# Shaping a minibinder against a DUF1801 protein

The target is a DUF1801 domain-containing protein from Actinomycetota. Its binding site consists mostly of strands and loops, with aromatic side chains set among serines, glycines and lysines. The binder is a helical miniprotein of 64 residues. All structures and binding outcomes here are computed predictions, not experimental measurements.

Target sequence: MSSKQVTAHLAKLPQPQKSTLQELRKSILEVIPEAEEVISYGFPGYRINGKIICGFDAFKNHCSFFPHSSLVIPELEKELLNYKTSKGALQFAVDKPLPKSLVRKLIKTRMRLLAETK

Starting binder sequence: SNLSPEARLRRLIRQVYREGYTRVARRAEALLREIKSSGLSPDELDDLIESLIVIVRLMVEDAQ

Modelled complex:
Amino acid sequence: MSSKQVTAHLAKLPQPQKSTLQELRKSILEVIPEAEEVISYGFPGYRINGKIICGFDAFKNHCSFFPHSSLVIPELEKELLNYKTSKGALQFAVDKPLPKSLVRKLIKTRMRLLAETK
Amino acid sequence: SNLSPEARLRRLIRQVYREGYTRVARRAEALLREIKSSGLSPDELDDLIESLIVIVRLMVEDAQ
């Protein structure tokens, strides 16, 4: 599993999803440059010490960010008011990349919660 | 009701079969088997299954 597999996954996507998720990939790696890129359960994921921190994929009408925790999105409810959310996914428009600052909050919240639990 | 995430996903998969999206339903079953065989704790499984529920709904929408 490697960054080559994530690159290949993104290369198959239509525009604008491809460009939007290339931006998300860049934002994730800026926050957690130590993460291993993997294809996990059919979509790109970011792993540190055997734990998946987050992932994403593109769909016909949306892109989705997956926090790999049912607690991250509810904790950030105010920051996510303009997005369609559930406990398991944050959806965003195919042509509107998530802001880098929001990606940082999502990842840092996941990592803090992971460190607080065994 | 207070169904577990796995119970909610299995109910969704049955509905997806009933609606005729057999390829989506079979893929969802395969992903659930993979997740359950991965050695994750019960809480980690539940969290990942929450994402899978959304993925299944989006795969159905894409197939429409």
């Amino acid at each position: 599993m490697s960054s080559k597999q994530v690159t290949a996954h993104l290369a198959k996507l239509p525009q604008p999803q491809k460009s939007t998720l290339q931006e998300l990939r860049k934002s994730i790696l800026e926050v957690i440059p130590e993460a291993e890129e993997v294809i996990s359960y059919g979509f790109p994921g970011y792993r540190i010490n055997g734990k998946i921190i987050c992932g994403f994929d593109a769909f016909k009408n949306h892109c989705s960010f997956f926090p790999h925790s049912s607690l991250v999105i509810p904790e950030l409810e105010k920051e996510l008011l303009n997005y369609k959310t559930s406990k398991g996914a944050l959806q965003f428009a195919v042509d509107k990349p998530l802001p880098k600052s929001l990606v940082r909050k999502l990842i840092k919240t996941r990592m803090r919660l992971l460190a607080e639990t065994k | 009701s207070n169904l577990s995430p796995e119970a909610r996903l299995r109910r969704l998969i049955r509905q997806v079969y009933r609606e005729g999206y057999t390829r989506v339903a079979r893929r969802a079953e395969a992903l659930l088997r993979e997740i359950k065989s991965s050695g994750l704790s019960p809480d980690e499984l539940d969290d990942l299954i929450e994402s899978l529920i959304v993925i299944v709904r989006l795969m159905v929408e894409d197939a429409q």

Each step makes one mutation in the incumbent, the best binder so far, and compares the two.

## Step 1: Binder position 40

Does isoleucine in place of Leu40 leave binding unchanged?

Prediction: No, binding drops sharply. This loop leucine only grazes target Tyr41, yet with isoleucine the binder finds no reliable placement. So faint a contact does not explain the loss. The starting design remains the incumbent.

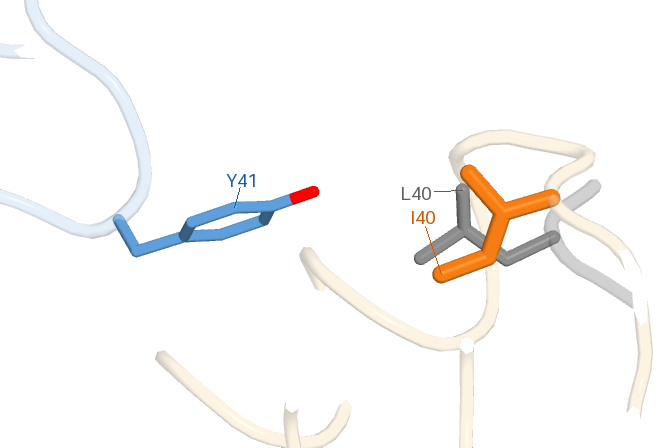
Isoleucine (orange) in place of binder Leu40 (gray), with target Tyr41 (blue). Each close-up shows one of several predicted models, with close polar atoms joined by dashes; the text counts only contacts that most of the models share.

## Step 2: Binder position 54

Does the binder bind better with tyrosine in place of Val54?

Prediction: No, far worse. Valine, on helix 3, rests against target Ala89, whereas the tyrosine variant has no convincing bound arrangement. The large ring may not fit so close to the target's backbone. Valine stays.

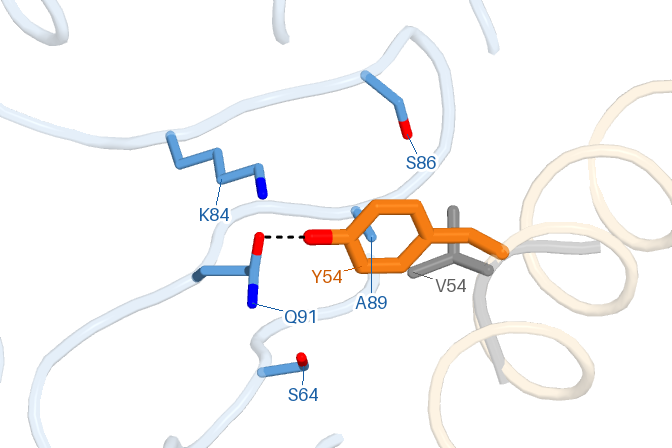
Tyrosine in place of binder Val54, with target Ser86, Ala89 and Gln91.

## Step 3: Binder position 58

Is valine in place of Leu58 a favourable change?

Prediction: No, unfavourable. Valine keeps this helix 3 position against target Phe59 and adds target His62, but binder Asp62 loses its packing against Phe59. Leucine's longer reach and greater preference for helices may seat this end of the binder better, and it is retained.

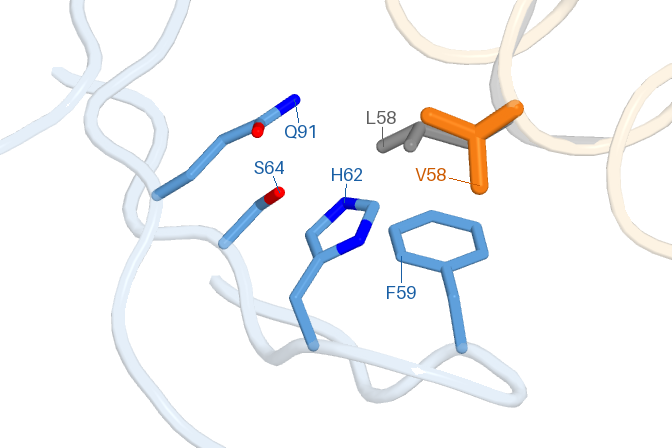
Valine in place of binder Leu58, with target Phe59 and His62.

## Step 4: Binder position 31

Compared with the incumbent, does phenylalanine in place of Leu31 improve binding?

Prediction: Yes, binding improves greatly. Leucine, on helix 2, touches target Tyr41, while phenylalanine also reaches target Ser40 and His68. The broad ring probably fills this partly aromatic patch more fully.

The binder also shifts. Its Arg27, Leu40 and Glu44 gain packing against target Tyr41, Lys51 and Leu114, respectively, while its Glu34, Ile35 and Leu48 leave Tyr41. This variant becomes the incumbent.

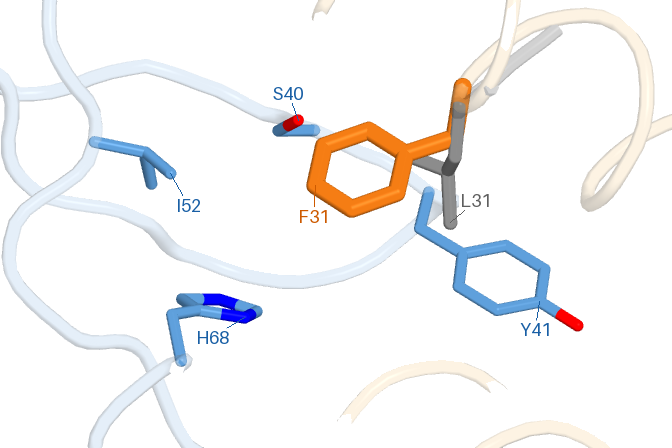
Phenylalanine in place of binder Leu31, with the old binder overlaid on the new pose beside target Ser40, Tyr41 and His68.

## Step 5: Binder position 31

Is tyrosine in place of Phe31 an upgrade?

Prediction: No, a downgrade. Tyrosine stays against target Tyr41 and hydrogen bonds to target Ser40, but gives up packing against Ser40 and His68. Binder Ser51 also loses its hydrogen bond to the target Ser69 backbone, and binder Val56 leaves Tyr41. Accommodating the hydroxyl seems to cost more than its bond returns, so phenylalanine stays.

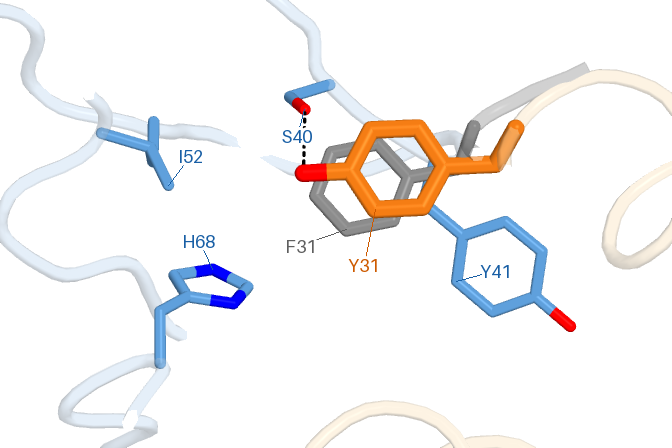
Tyrosine in place of binder Phe31, with target Ser40, Tyr41 and His68.

## Step 6: Binder position 62

Does leucine in place of Asp62 weaken or strengthen the association?

Prediction: It weakens it severely. Near the end of helix 3, aspartate lies against target Phe59 and makes hydrogen bonds with target Lys60, including to its backbone. With leucine, no dependable complex emerges. Its side chain cannot hydrogen bond, which suggests a polar anchor is lost. Aspartate is kept.

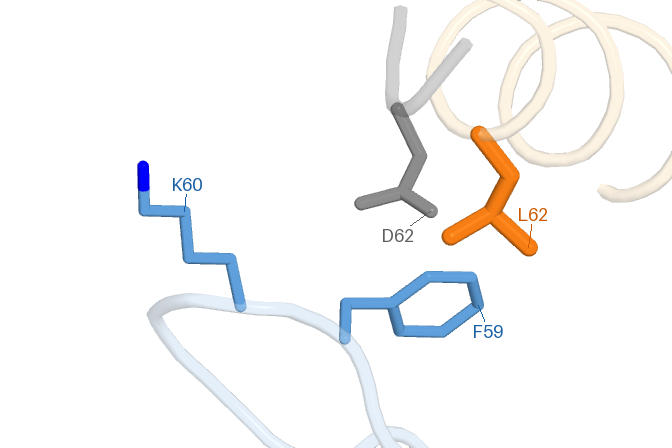
Leucine in place of binder Asp62, with target Phe59 and Lys60.

## Step 7: Binder position 38

Does tyrosine in place of Ser38 leave binding unchanged?

Prediction: No, binding falls steeply. The helix 2 serine only brushes target Gly50 and Lys51. Tyrosine reaches target Ile52, but binder Ser51 loses its bond to the target Ser69 backbone, and binder Val56 parts from target Tyr41. The added bulk may lever other parts of the interface apart. Serine stays.

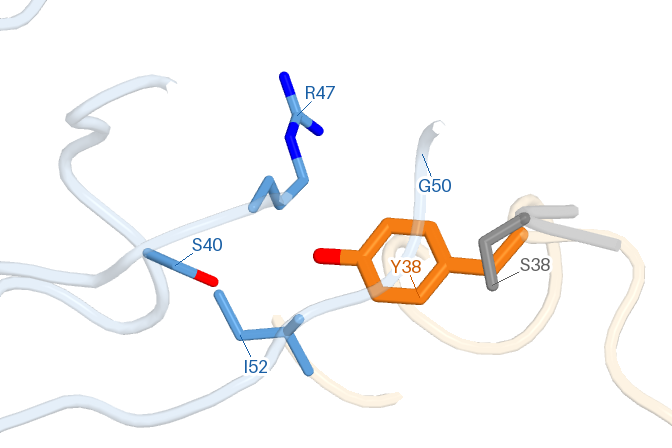
Tyrosine in place of binder Ser38, with target Gly50 and Ile52.

## Step 8: Binder position 54

Does the binder bind better with asparagine in place of Val54?

Prediction: Yes, better. In the incumbent, valine touches target Gly88, whereas asparagine lies along Ser86, Lys87 and Gly88 of the same loop. A compact polar side chain plausibly suits this polar stretch better than valine or bulky tyrosine, although no new hydrogen bond is evident. Asn54 joins the incumbent.

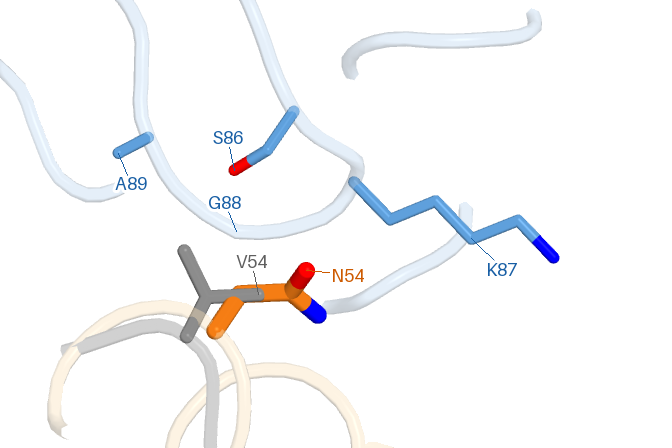
Asparagine in place of binder Val54, with target Ser86, Lys87 and Gly88.

## Step 9: Binder position 31

Is valine in place of Phe31 favourable for binding?

Prediction: No, highly unfavourable. The ring that spans target Ser40, Tyr41 and His68 is gone, and the binder's placement becomes uncertain. Alongside leucine and tyrosine, this result suggests a need for a large, flat, nonpolar side chain. Phenylalanine remains.

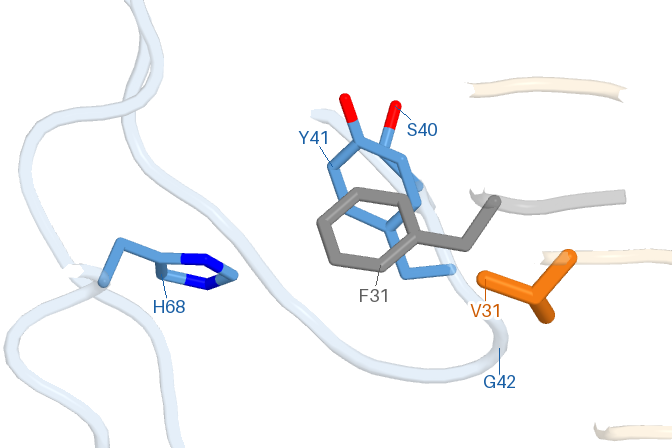
Valine in place of binder Phe31, with target Ser40, Tyr41 and His68.

## Step 10: Binder position 40

Does tryptophan in place of Leu40 improve on the incumbent?

Prediction: No, binding is on a par. Tryptophan keeps leucine's contact with target Lys51 and adds target Ile52 and Leu114, while binder Leu58 trades target Phe66 for Gln91. There appears to be room for a large ring beside this loop, but the extra contact brings no clear benefit. Leucine stays.

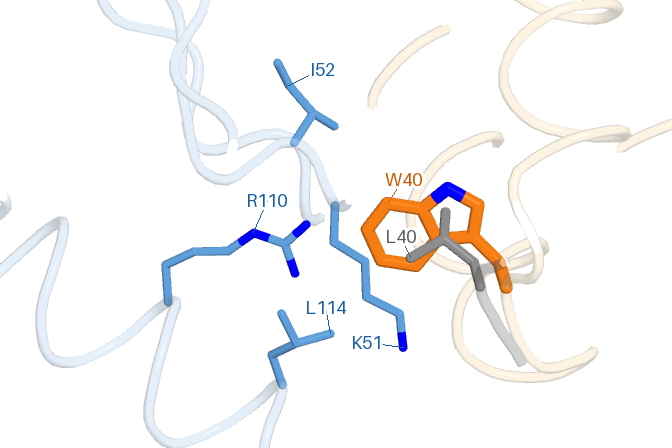
Tryptophan in place of binder Leu40, with target Lys51, Ile52 and Leu114.

## Step 11: Binder position 24

Is isoleucine in place of Val24 an upgrade?

Prediction: No, a downgrade. At this helix 2 position, both side chains make only glancing contact with target Tyr41, so the contacts leave the decline unexplained. The incumbent keeps valine.

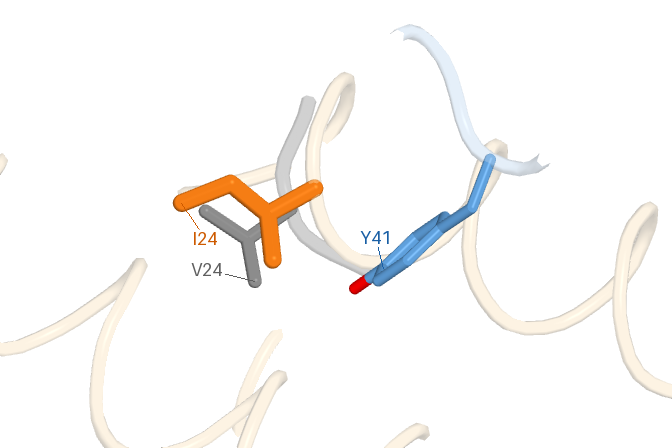
Isoleucine in place of binder Val24, with target Tyr41.

## Step 12: Binder position 35

Does alanine in place of Ile35 weaken or strengthen the association?

Prediction: It strengthens it. The incumbent's isoleucine has no consistent target contact, whereas alanine sits against target Tyr41. Binder Glu34 gains packing against target Ser40 and Tyr41, plus a hydrogen bond to the Tyr41 backbone.

In exchange, binder Arg27 and Ala28 stop packing against Tyr41, and binder Phe31 leaves target His68. The smaller side chain probably lets this part of helix 2 settle closer to the target. Ala35 is carried forward.

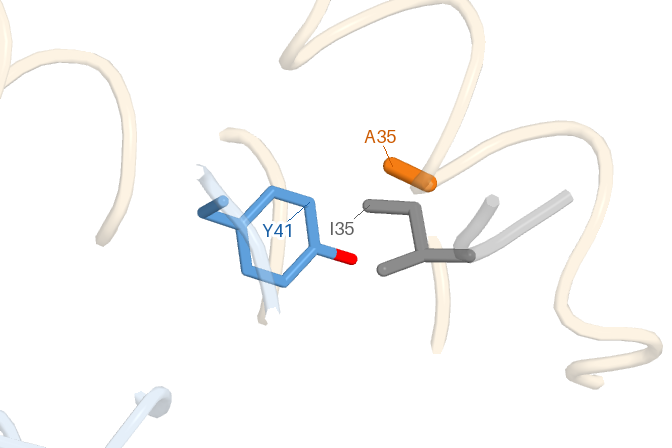
Alanine in place of binder Ile35, with target Tyr41.

## Step 13: Binder position 62

Does glutamate in place of Asp62 leave binding unchanged?

Prediction: Yes, essentially unchanged. Glutamate still touches target Phe59, but exchanges the contacts with target Lys60 for a hydrogen bond to target His62. Unlike leucine, either acid can find a polar partner, which may explain the tolerance. Aspartate stays.

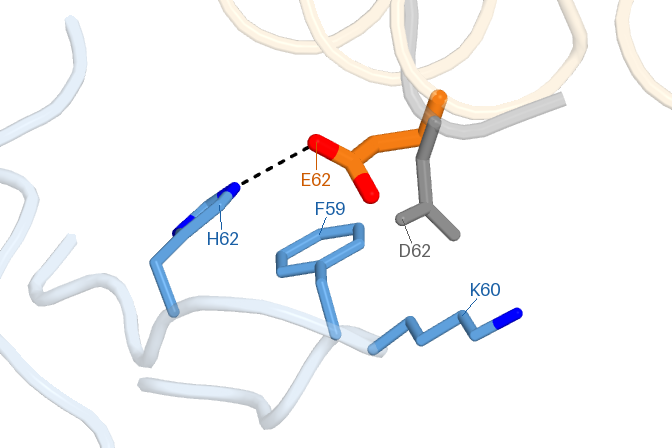
Glutamate in place of binder Asp62, with target Phe59, Lys60 and His62.

## Step 14: Binder position 55

Does the binder bind better with tyrosine in place of Ile55?

Prediction: No, far worse. Isoleucine, on helix 3, nestles against target Phe43 and Phe66. Tyrosine keeps both, adds target Phe59 and Asp57, and hydrogen bonds to the latter. Other helix 3 residues gain packing too.

On helix 2, however, binder Arg27 loses its hydrogen bond to the target Tyr41 backbone, and binder Glu34 loses its bond and packing with target Ser40. The larger ring may engage one helix at the other's expense. Isoleucine is retained.

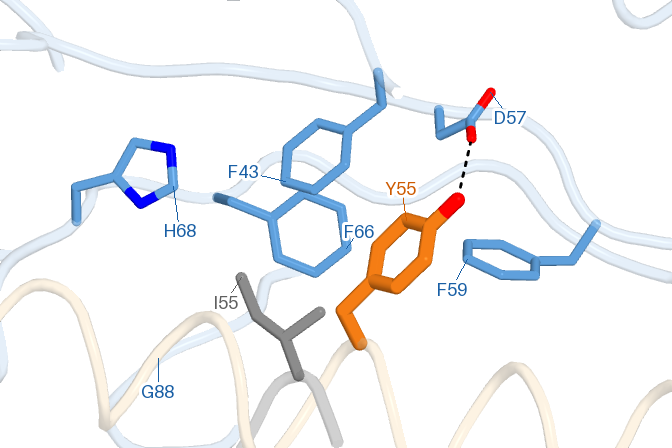
Tyrosine in place of binder Ile55, with target Phe43, Asp57, Phe59 and Phe66.

## Step 15: Binder position 48

Is serine in place of Leu48 a favourable change?

Prediction: Neutral, neither favourable nor harmful. The helix 3 leucine leans on target His68, while serine scarcely reaches that residue or target Tyr41. Leucine's packing apparently contributes little. The incumbent stands.

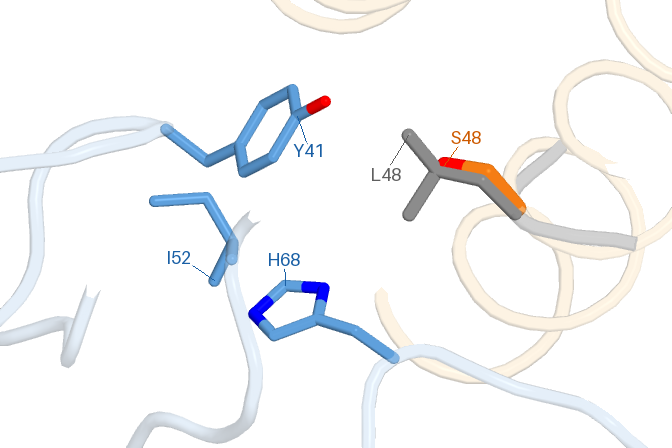
Serine in place of binder Leu48, with target Tyr41 and His68.

## Step 16: Binder position 48

Compared with the incumbent, does methionine in place of Leu48 improve binding?

Prediction: No, binding is about level. Flexible methionine touches target Tyr41 as well as His68, while binder Leu40 loses contact with target Lys51. Together with serine, this suggests a tolerant position. Leucine stays.

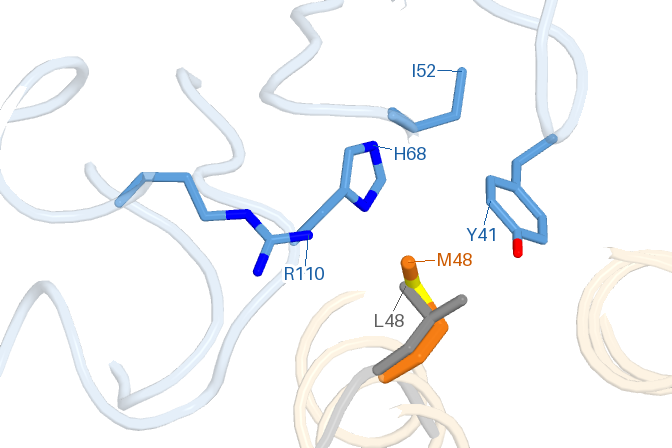
Methionine in place of binder Leu48, with target Tyr41 and His68.

## The resulting design

The best design overall is the incumbent from step 12, with phenylalanine in place of Leu31, alanine in place of Ile35 and asparagine in place of Val54. It is predicted to bind far better than the start, and its interface is modelled with confidence.

Final binder sequence: SNLSPEARLRRLIRQVYREGYTRVARRAEAFLREAKSSGLSPDELDDLIESLINIVRLMVEDAQ

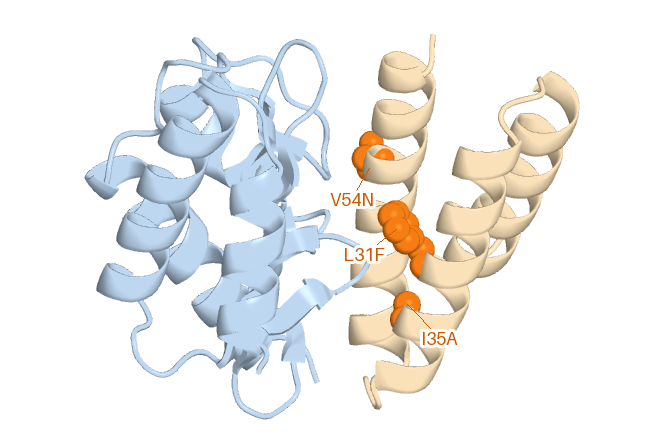
The whole final complex, with the target pale blue, the binder pale orange and the side chains that differ from the start as orange spheres.

## What this target wants from a binder

On binder helix 2, the predictions favour a close fit around target Tyr41: a nonpolar aromatic ring at position 31 and a small side chain at 35. Binder Arg27 and Glu34 add hydrogen bonds to that target loop.

On helix 3, they favour a compact polar residue at 54, beside target Ser86 to Gly88, and isoleucine at 55 and leucine at 58, against the target's phenylalanines. Either acidic residue serves at 62. Binder Asp47 and Ser51 also hydrogen bond to the target loop holding Ser69 and Ser70, and binder Glu44 forms a salt bridge with target Lys51, though no step tests these. Binder position 48 tolerates both replacements tried, while 40 accepts tryptophan but, in the starting design, not isoleucine.

The predictions argue against tyrosine at binder positions 31, 38, 54 and 55, valine at 31 or 58, isoleucine at 24 and leucine at 62. Overall, they favour side chains that let both helices sit well together over those that merely touch more of the target.